# Side-chain changes in a minibinder designed against a mycolicibacterial cyclase

The target was a cyclase from Mycolicibacterium, or possibly one domain of it: MVFNTQVADISRSRVVAAGQQAIWDVLADFGAISSWAPLVDHSSLLHADAQPPDQARRVQMGRITVIEKVVAIDAPTTLAYDIEGLPRIIAGLRNSWELAALPTGFTVVTLTTTVAIGPRAPQQLAERVVCRLAARQSEQLLAGLASLWEDRHAR

The starting design was a 73-residue minibinder: MSEEEEEIFELFRMLLEFLEVLADGDDFDEEEIEDIEKIYEEFEEYVDEEDYSEEFEILLESFRELLEEIRRR

The target site comprised a helical stretch from Leu125 to Gln140, the strand residues Met61 and Ile64, and nearby loops, including Leu39 and Leu86 to Ile90. All structures and binding effects described here were computed, and none were measured. Each candidate was made from the current lead, the best design up to that point, and compared with it.

## E7D/L11F

The first candidate changed Glu7 and Leu11 in helix 1 of the starting design, which had no reliably placed complex from which to read contacts. The pair was predicted to favor complex formation strongly and became the current lead. Binder Phe11 lay against target Ile89, Ile90, Ala126 and Val130, while Asp7 formed salt bridges with target Arg88 and Arg120. An aromatic anchor and complementary charge plausibly settled the pose, although their contributions were not separated.

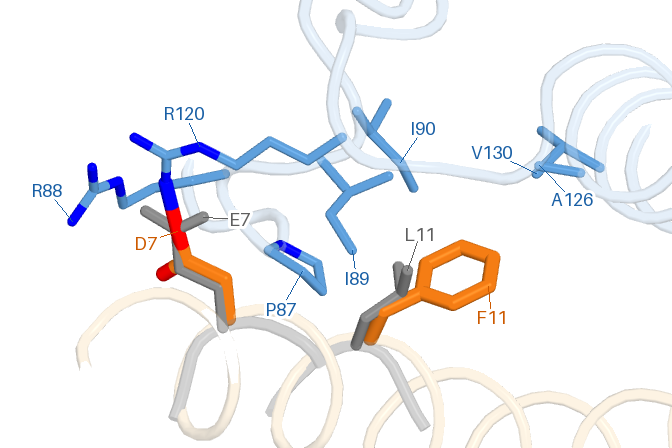
E7D/L11F near target Arg88, Ile89, Ile90, Arg120, Ala126 and Val130, with the old binder laid onto the new pose, old side chains gray, new ones orange and target residues blue. The close-ups each come from a single predicted structure, whose polar contacts are dashed; a bond that most other predictions lack is treated as absent in the text.

## E10I/M14V

In helix 1, binder Glu10 grazed target Pro87, and Met14 rested on Ile64, Leu86 and Pro87. The predicted result of E10I/M14V was poorer binding, and the pair was dropped. Ile10 packed against Pro87, but Val14 no longer reached Leu86, and binder Asp7 lost its salt bridge to Arg120. Valine may have been too short for this hydrophobic patch.

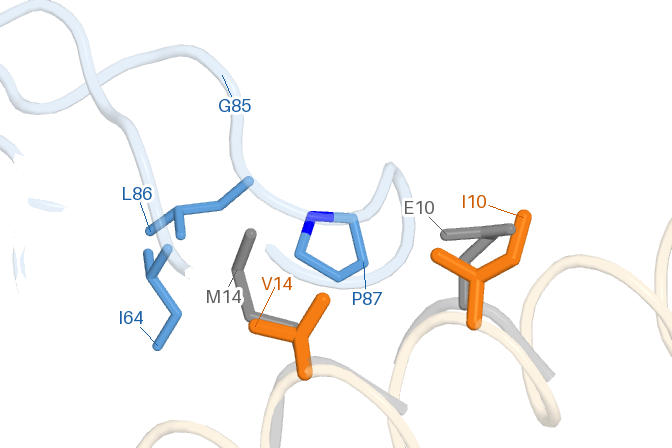
E10I/M14V beside target Ile64, Leu86 and Pro87.

## E10D/I39F

This candidate shortened binder Glu10, at the edge of target Pro87, and replaced Ile39 in helix 2, which touched target Val129. With both introduced, predicted binding improved, giving a new lead. Asp10 remained marginal, whereas Phe39 covered target Leu125, Ala126 and Val129, and binder Phe11 also reached Pro87. Broader nonpolar coverage was a plausible explanation, though neither change was tested alone.

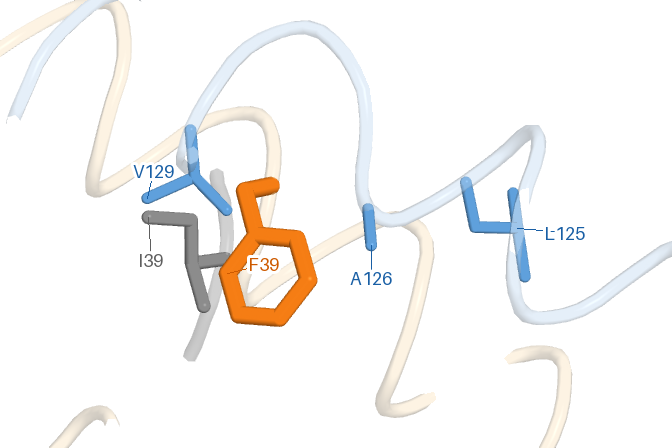
I39F against target Leu125, Ala126 and Val129.

## M14L/E32D

Binder Met14 contacted target Ile64, Leu86 and Pro87; Glu32, in helix 2, lay against Arg132 and paired with Arg136 near the like-charged Glu139. The computed comparison of M14L/E32D with the current lead was negative for binding, and neither change was kept. Leu14 retained the same partners and Asp32 added a salt bridge to Arg132, so local contacts did not explain the decline. Elsewhere, binder Ile8 left Pro122 and Phe11 left Pro87.

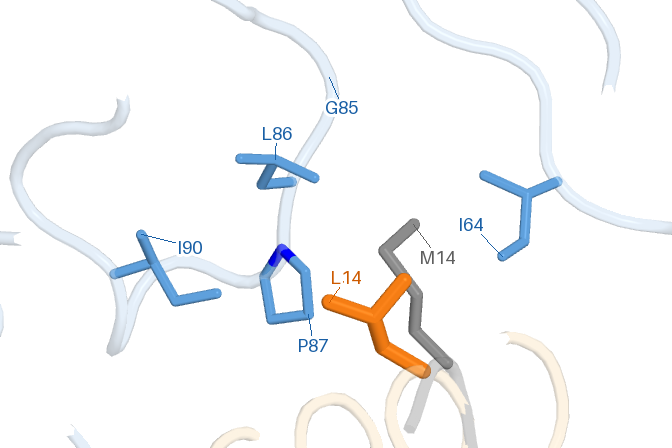
M14L beside target Ile64, Leu86, Pro87 and Ile90.

## V21Y/F28M/F43Y

Binder Val21 in helix 1 touched target Met61, Phe28 in the following loop touched Arg136, and Phe43 in helix 2 touched Leu125. The models pointed to a large loss in affinity, and the candidate was discarded. Tyr21 hydrogen-bonded to target Asp41 and the Leu39 backbone, and Met28 stayed on Arg136. However, Tyr43 had no stable partner, and binder Met14 exchanged Ile64 and Leu86 for Ile90, suggesting an unfavorable shift in packing.

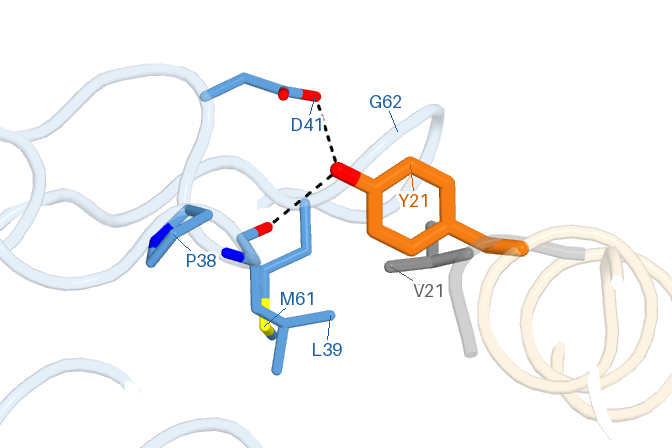
V21Y among target Leu39, Asp41, Met61 and Gly62.

## D7N/M14F/F28M

Binder Asp7 paired with target Arg88 and Arg120, Met14 lay on Ile64, Leu86 and Pro87, and Phe28 lay on Arg136. Relative to the current lead, D7N/M14F/F28M was predicted to bind better, and all three changes were carried forward. Phe14 kept methionine's partners and added target Ile90, Met28 remained on Arg136, and Asn7 rested on Ile89 without either salt bridge. Those charge pairs thus appeared dispensable, perhaps because the larger ring filled the hydrophobic patch more completely.

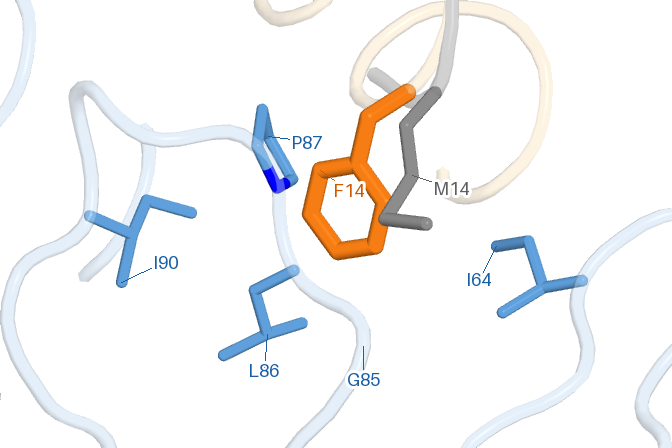
M14F against target Ile64, Leu86, Pro87 and Ile90.

## L19T/K38A

Binder Leu19 in helix 1 only brushed target Leu133, and Lys38 in helix 2 had no lasting target contact. L19T/K38A was predicted to disfavor complex formation and was set aside. Both positions stayed peripheral, although binder Phe11 lost Pro87. The contacts explained little; threonine's lower helix propensity may have contributed.

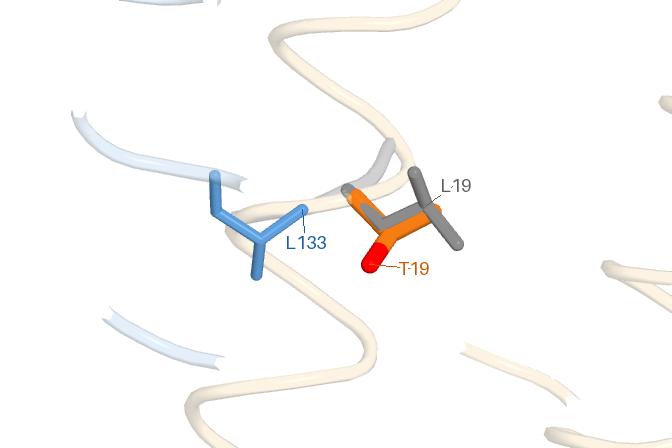
L19T near target Leu133.

## V21Y/K38A/D48L

Binder Val21 now sat against target Leu39 and Met61, while Lys38 and Asp48 in helix 2 had no steady partners. The prediction for this combination was poorer binding, so the lead stood. Ala38 and Leu48 remained off the interface. Tyr21 added contact with target Gly62 and hydrogen bonds to Asp41 and the Leu39 backbone. Those bonds may not have repaid the cost of stripping water from the polar groups.

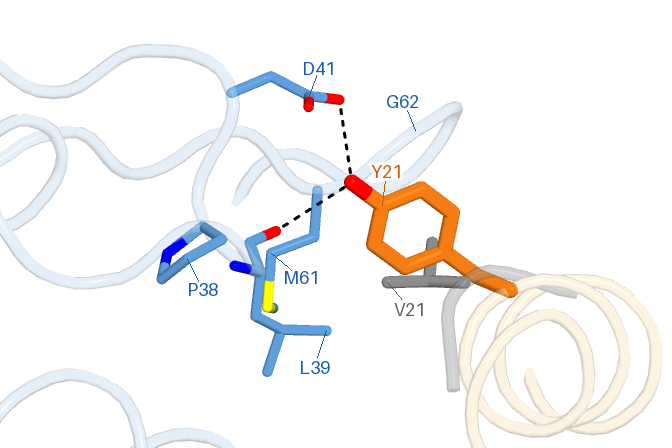
V21Y beside target Leu39, Asp41, Met61 and Gly62.

## D26S/K38A/F43Y

The binder's loop residue Asp26 made a backbone hydrogen bond with target Arg136, Lys38 had no stable contact, and Phe43 skimmed Leu125. When the three changes were introduced, modelled binding declined, and none was retained. Ser26 hydrogen-bonded to target Arg136 and Gln140, Tyr43 packed on Pro122, Leu125 and Ala126, and Ala38 stayed uninvolved. Losses elsewhere, including binder Glu31's salt bridge to Arg132 and Leu22's backbone bond to Arg136, possibly outweighed these gains.

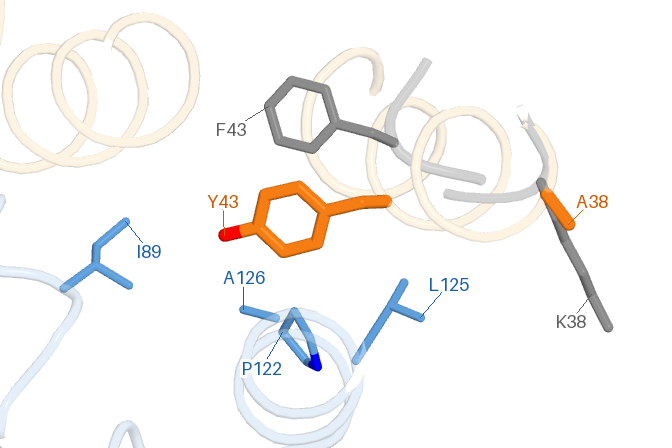
F43Y and K38A, with target Ile89, Pro122, Leu125 and Ala126.

## V21Y/R71K

Here the change at binder Val21, which touched target Leu39 and Met61, accompanied one at Arg71, away from the interface in helix 3. The computed outcome was strongly negative for binding, and the lead was unchanged. Tyr21 again bonded to the Leu39 backbone, but binder Phe11 lost Pro87, Ile36 lost Leu133 and Glu42 lost its salt bridge to Arg128. Since Lys71 was a conservative change without target contact, the bulky tyrosine was the likelier cause.

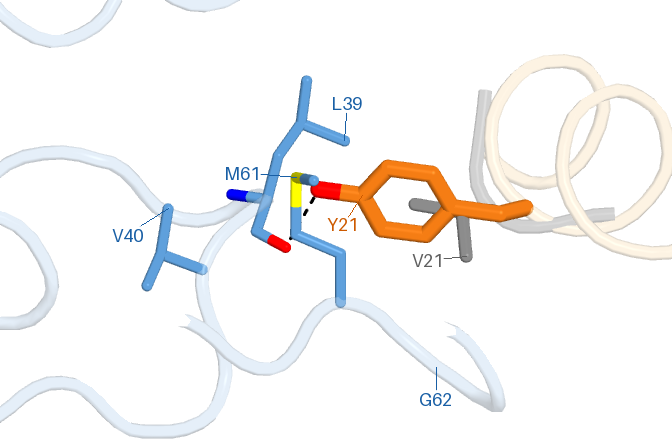
V21Y near target Leu39, Val40, Met61 and Gly62.

## V21Y/D29P/E42V

Besides Val21, on target Leu39 and Met61, this candidate changed binder Asp29, a loop residue without steady contacts, and Glu42 in helix 2, which lay on Leu125 and paired with Arg128. A large loss in affinity was predicted, and the changes were dropped. Tyr21 bonded to target Leu39 and Asp41, Pro29 grazed Arg136, and Val42 kept Leu125 but could not form the salt bridge. Bulk, loop stiffening and lost charge could each have contributed.

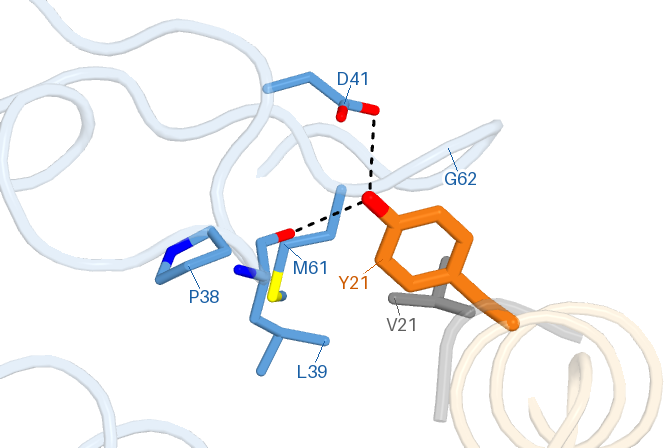
V21Y with target Leu39, Asp41, Met61 and Gly62.

## F14L/L15I/E42K

In helix 1, binder Phe14 covered target Ile64, Leu86, Pro87 and Ile90, and Leu15 touched Val129; Glu42 engaged Leu125 and Arg128. Relative to the current lead, the candidate was expected to bind far worse and was not pursued. Ile15 added target Leu133, but Leu14 lost Ile90, and Lys42 replaced the partner of Arg128 with a like charge. Both reduced packing and unfavorable electrostatics were plausible causes.

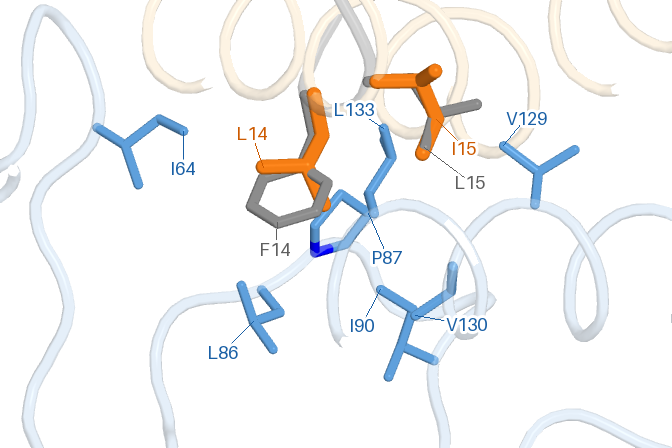
F14L/L15I among target Ile64, Leu86, Pro87, Ile90, Val129 and Leu133.

## F14L/D26S

This pair altered binder Phe14, on the patch spanning target Ile64 to Ile90, and Asp26, with its backbone bond to Arg136. It was predicted to disfavor complex formation strongly and was discarded. Ser26 still hydrogen-bonded to Arg136, whereas Leu14 again fell short of Ile90. Two large predicted losses sharing F14L suggested that the ring mattered, although D26S had also appeared in a poorer candidate.

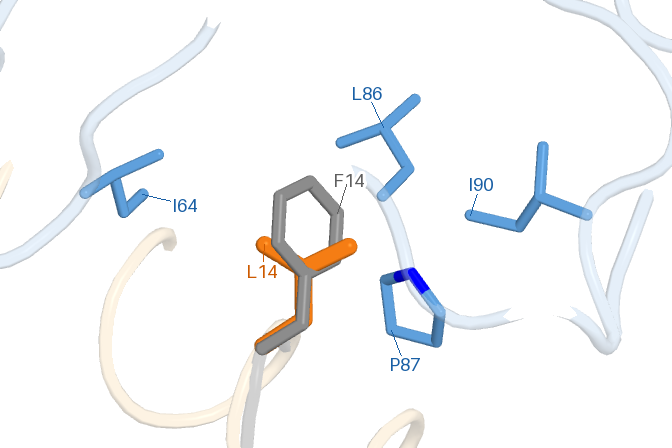
F14L beside target Ile64, Leu86, Pro87 and Ile90.

## N7E/V21T/D35E

Binder Asn7 touched target Ile89, Val21 touched Leu39 and Met61, and Asp35 in helix 2 both packed against and paired with Arg132. The net prediction was poorer binding, leaving the lead in place. Glu7 gained a salt bridge to target Arg120, Thr21 kept valine's partners, and Glu35 kept its salt bridge but not its packing. A hydroxyl among nonpolar neighbors may have been costly, as may binder Glu31's lost pairing with Arg132.

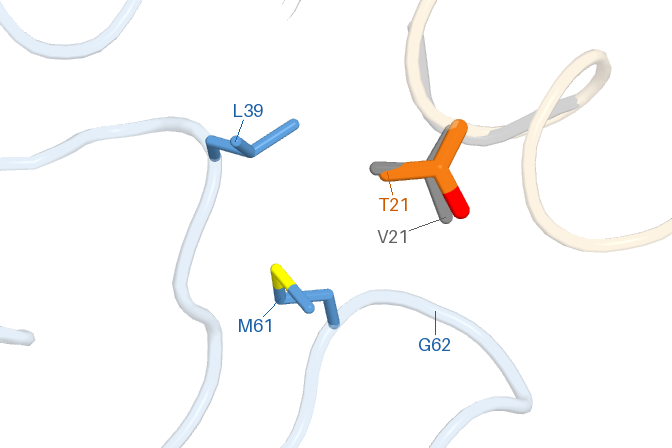
V21T beside target Leu39, Met61 and Gly62.

## E32S/E42L

Two helix 2 glutamates were replaced: binder Glu32, paired with target Arg136 near Glu139, and Glu42, which engaged Leu125 and Arg128. With these changes, predicted binding declined, and neither was kept. Ser32 still touched target Arg132 and Leu42 only brushed Leu125; both salt bridges disappeared. Removing the repulsion with Glu139 apparently did not compensate.

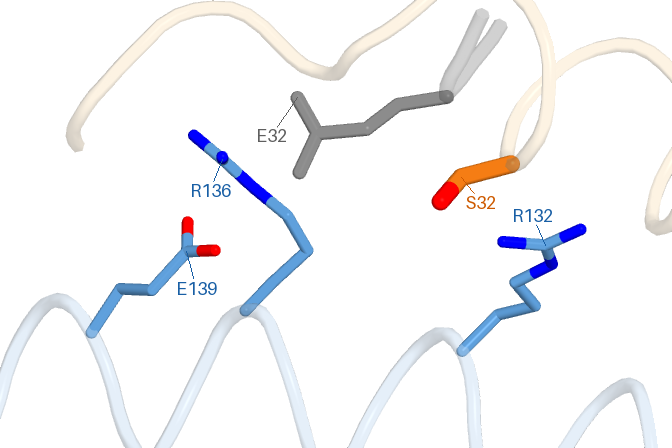
E32S near target Arg132, Arg136 and Glu139.

## D35E/F43L

Binder Asp35 lay against target Arg132 in a salt bridge, and Phe43 made slight contact with Leu125. The computed comparison was negative for binding, so the lead was retained. Glu35 preserved both interactions and Leu43 packed on Leu125. As in the earlier D35E candidate, however, binder Glu31 lost Arg132 and Ile36 lost Leu133, hinting that the longer acid disturbed its neighbors.

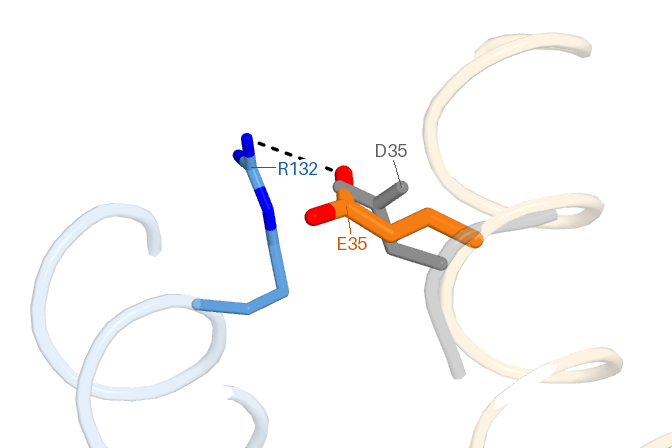
D35E beside target Arg132.

## The resulting design

The best design overall came from the D7N/M14F/F28M candidate and differed from the start by E7N/E10D/L11F/M14F/F28M/I39F. It had a confidently modelled interface and was predicted to bind far better than the starting design.

Its sequence was: MSEEEENIFDFFRFLLEFLEVLADGDDMDEEEIEDIEKFYEEFEEYVDEEDYSEEFEILLESFRELLEEIRRR

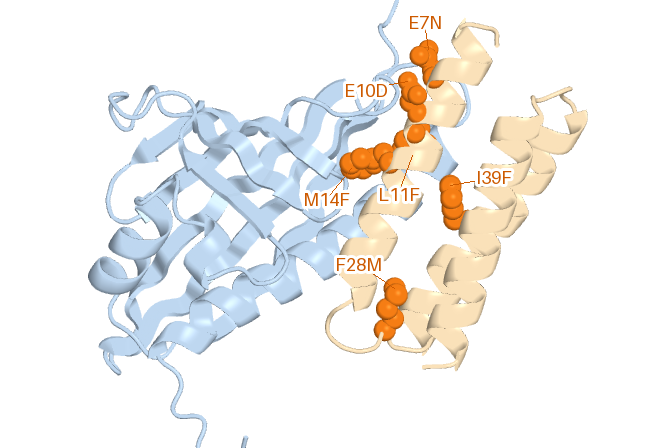
The whole final complex, with the target pale blue, the binder pale orange and side chains that differ from the start as orange spheres.

## What the predictions favored

The predictions favored aromatic side chains on the target's hydrophobic surface: binder Phe11 against Ile89, Ile90, Ala126 and Val130, Phe14 across Ile64, Leu86, Pro87 and Ile90, and Phe39 on Leu125 and Val129. Each arrived with other changes, so individual credit remained an inference. Binder Leu15, Phe18, Leu22 and Ile36 extended this nonpolar face along the target helix, while position 21 appeared to suit a small hydrophobic residue such as valine.

Along the target's arginines, the models favored acids, with binder Glu31 and Asp35 at Arg132, Glu32 at Arg136 and Glu42 at Arg128. Position 7 appeared not to need a charge.

The changes to avoid, judging from the combinations modelled, were valine or leucine at 14, tyrosine or threonine at 21, loss of the acid at 42, and shortening Glu32 or lengthening Asp35. Added hydrogen bonds and salt bridges did not by themselves signal better predicted binding, and often came at the expense of contacts elsewhere.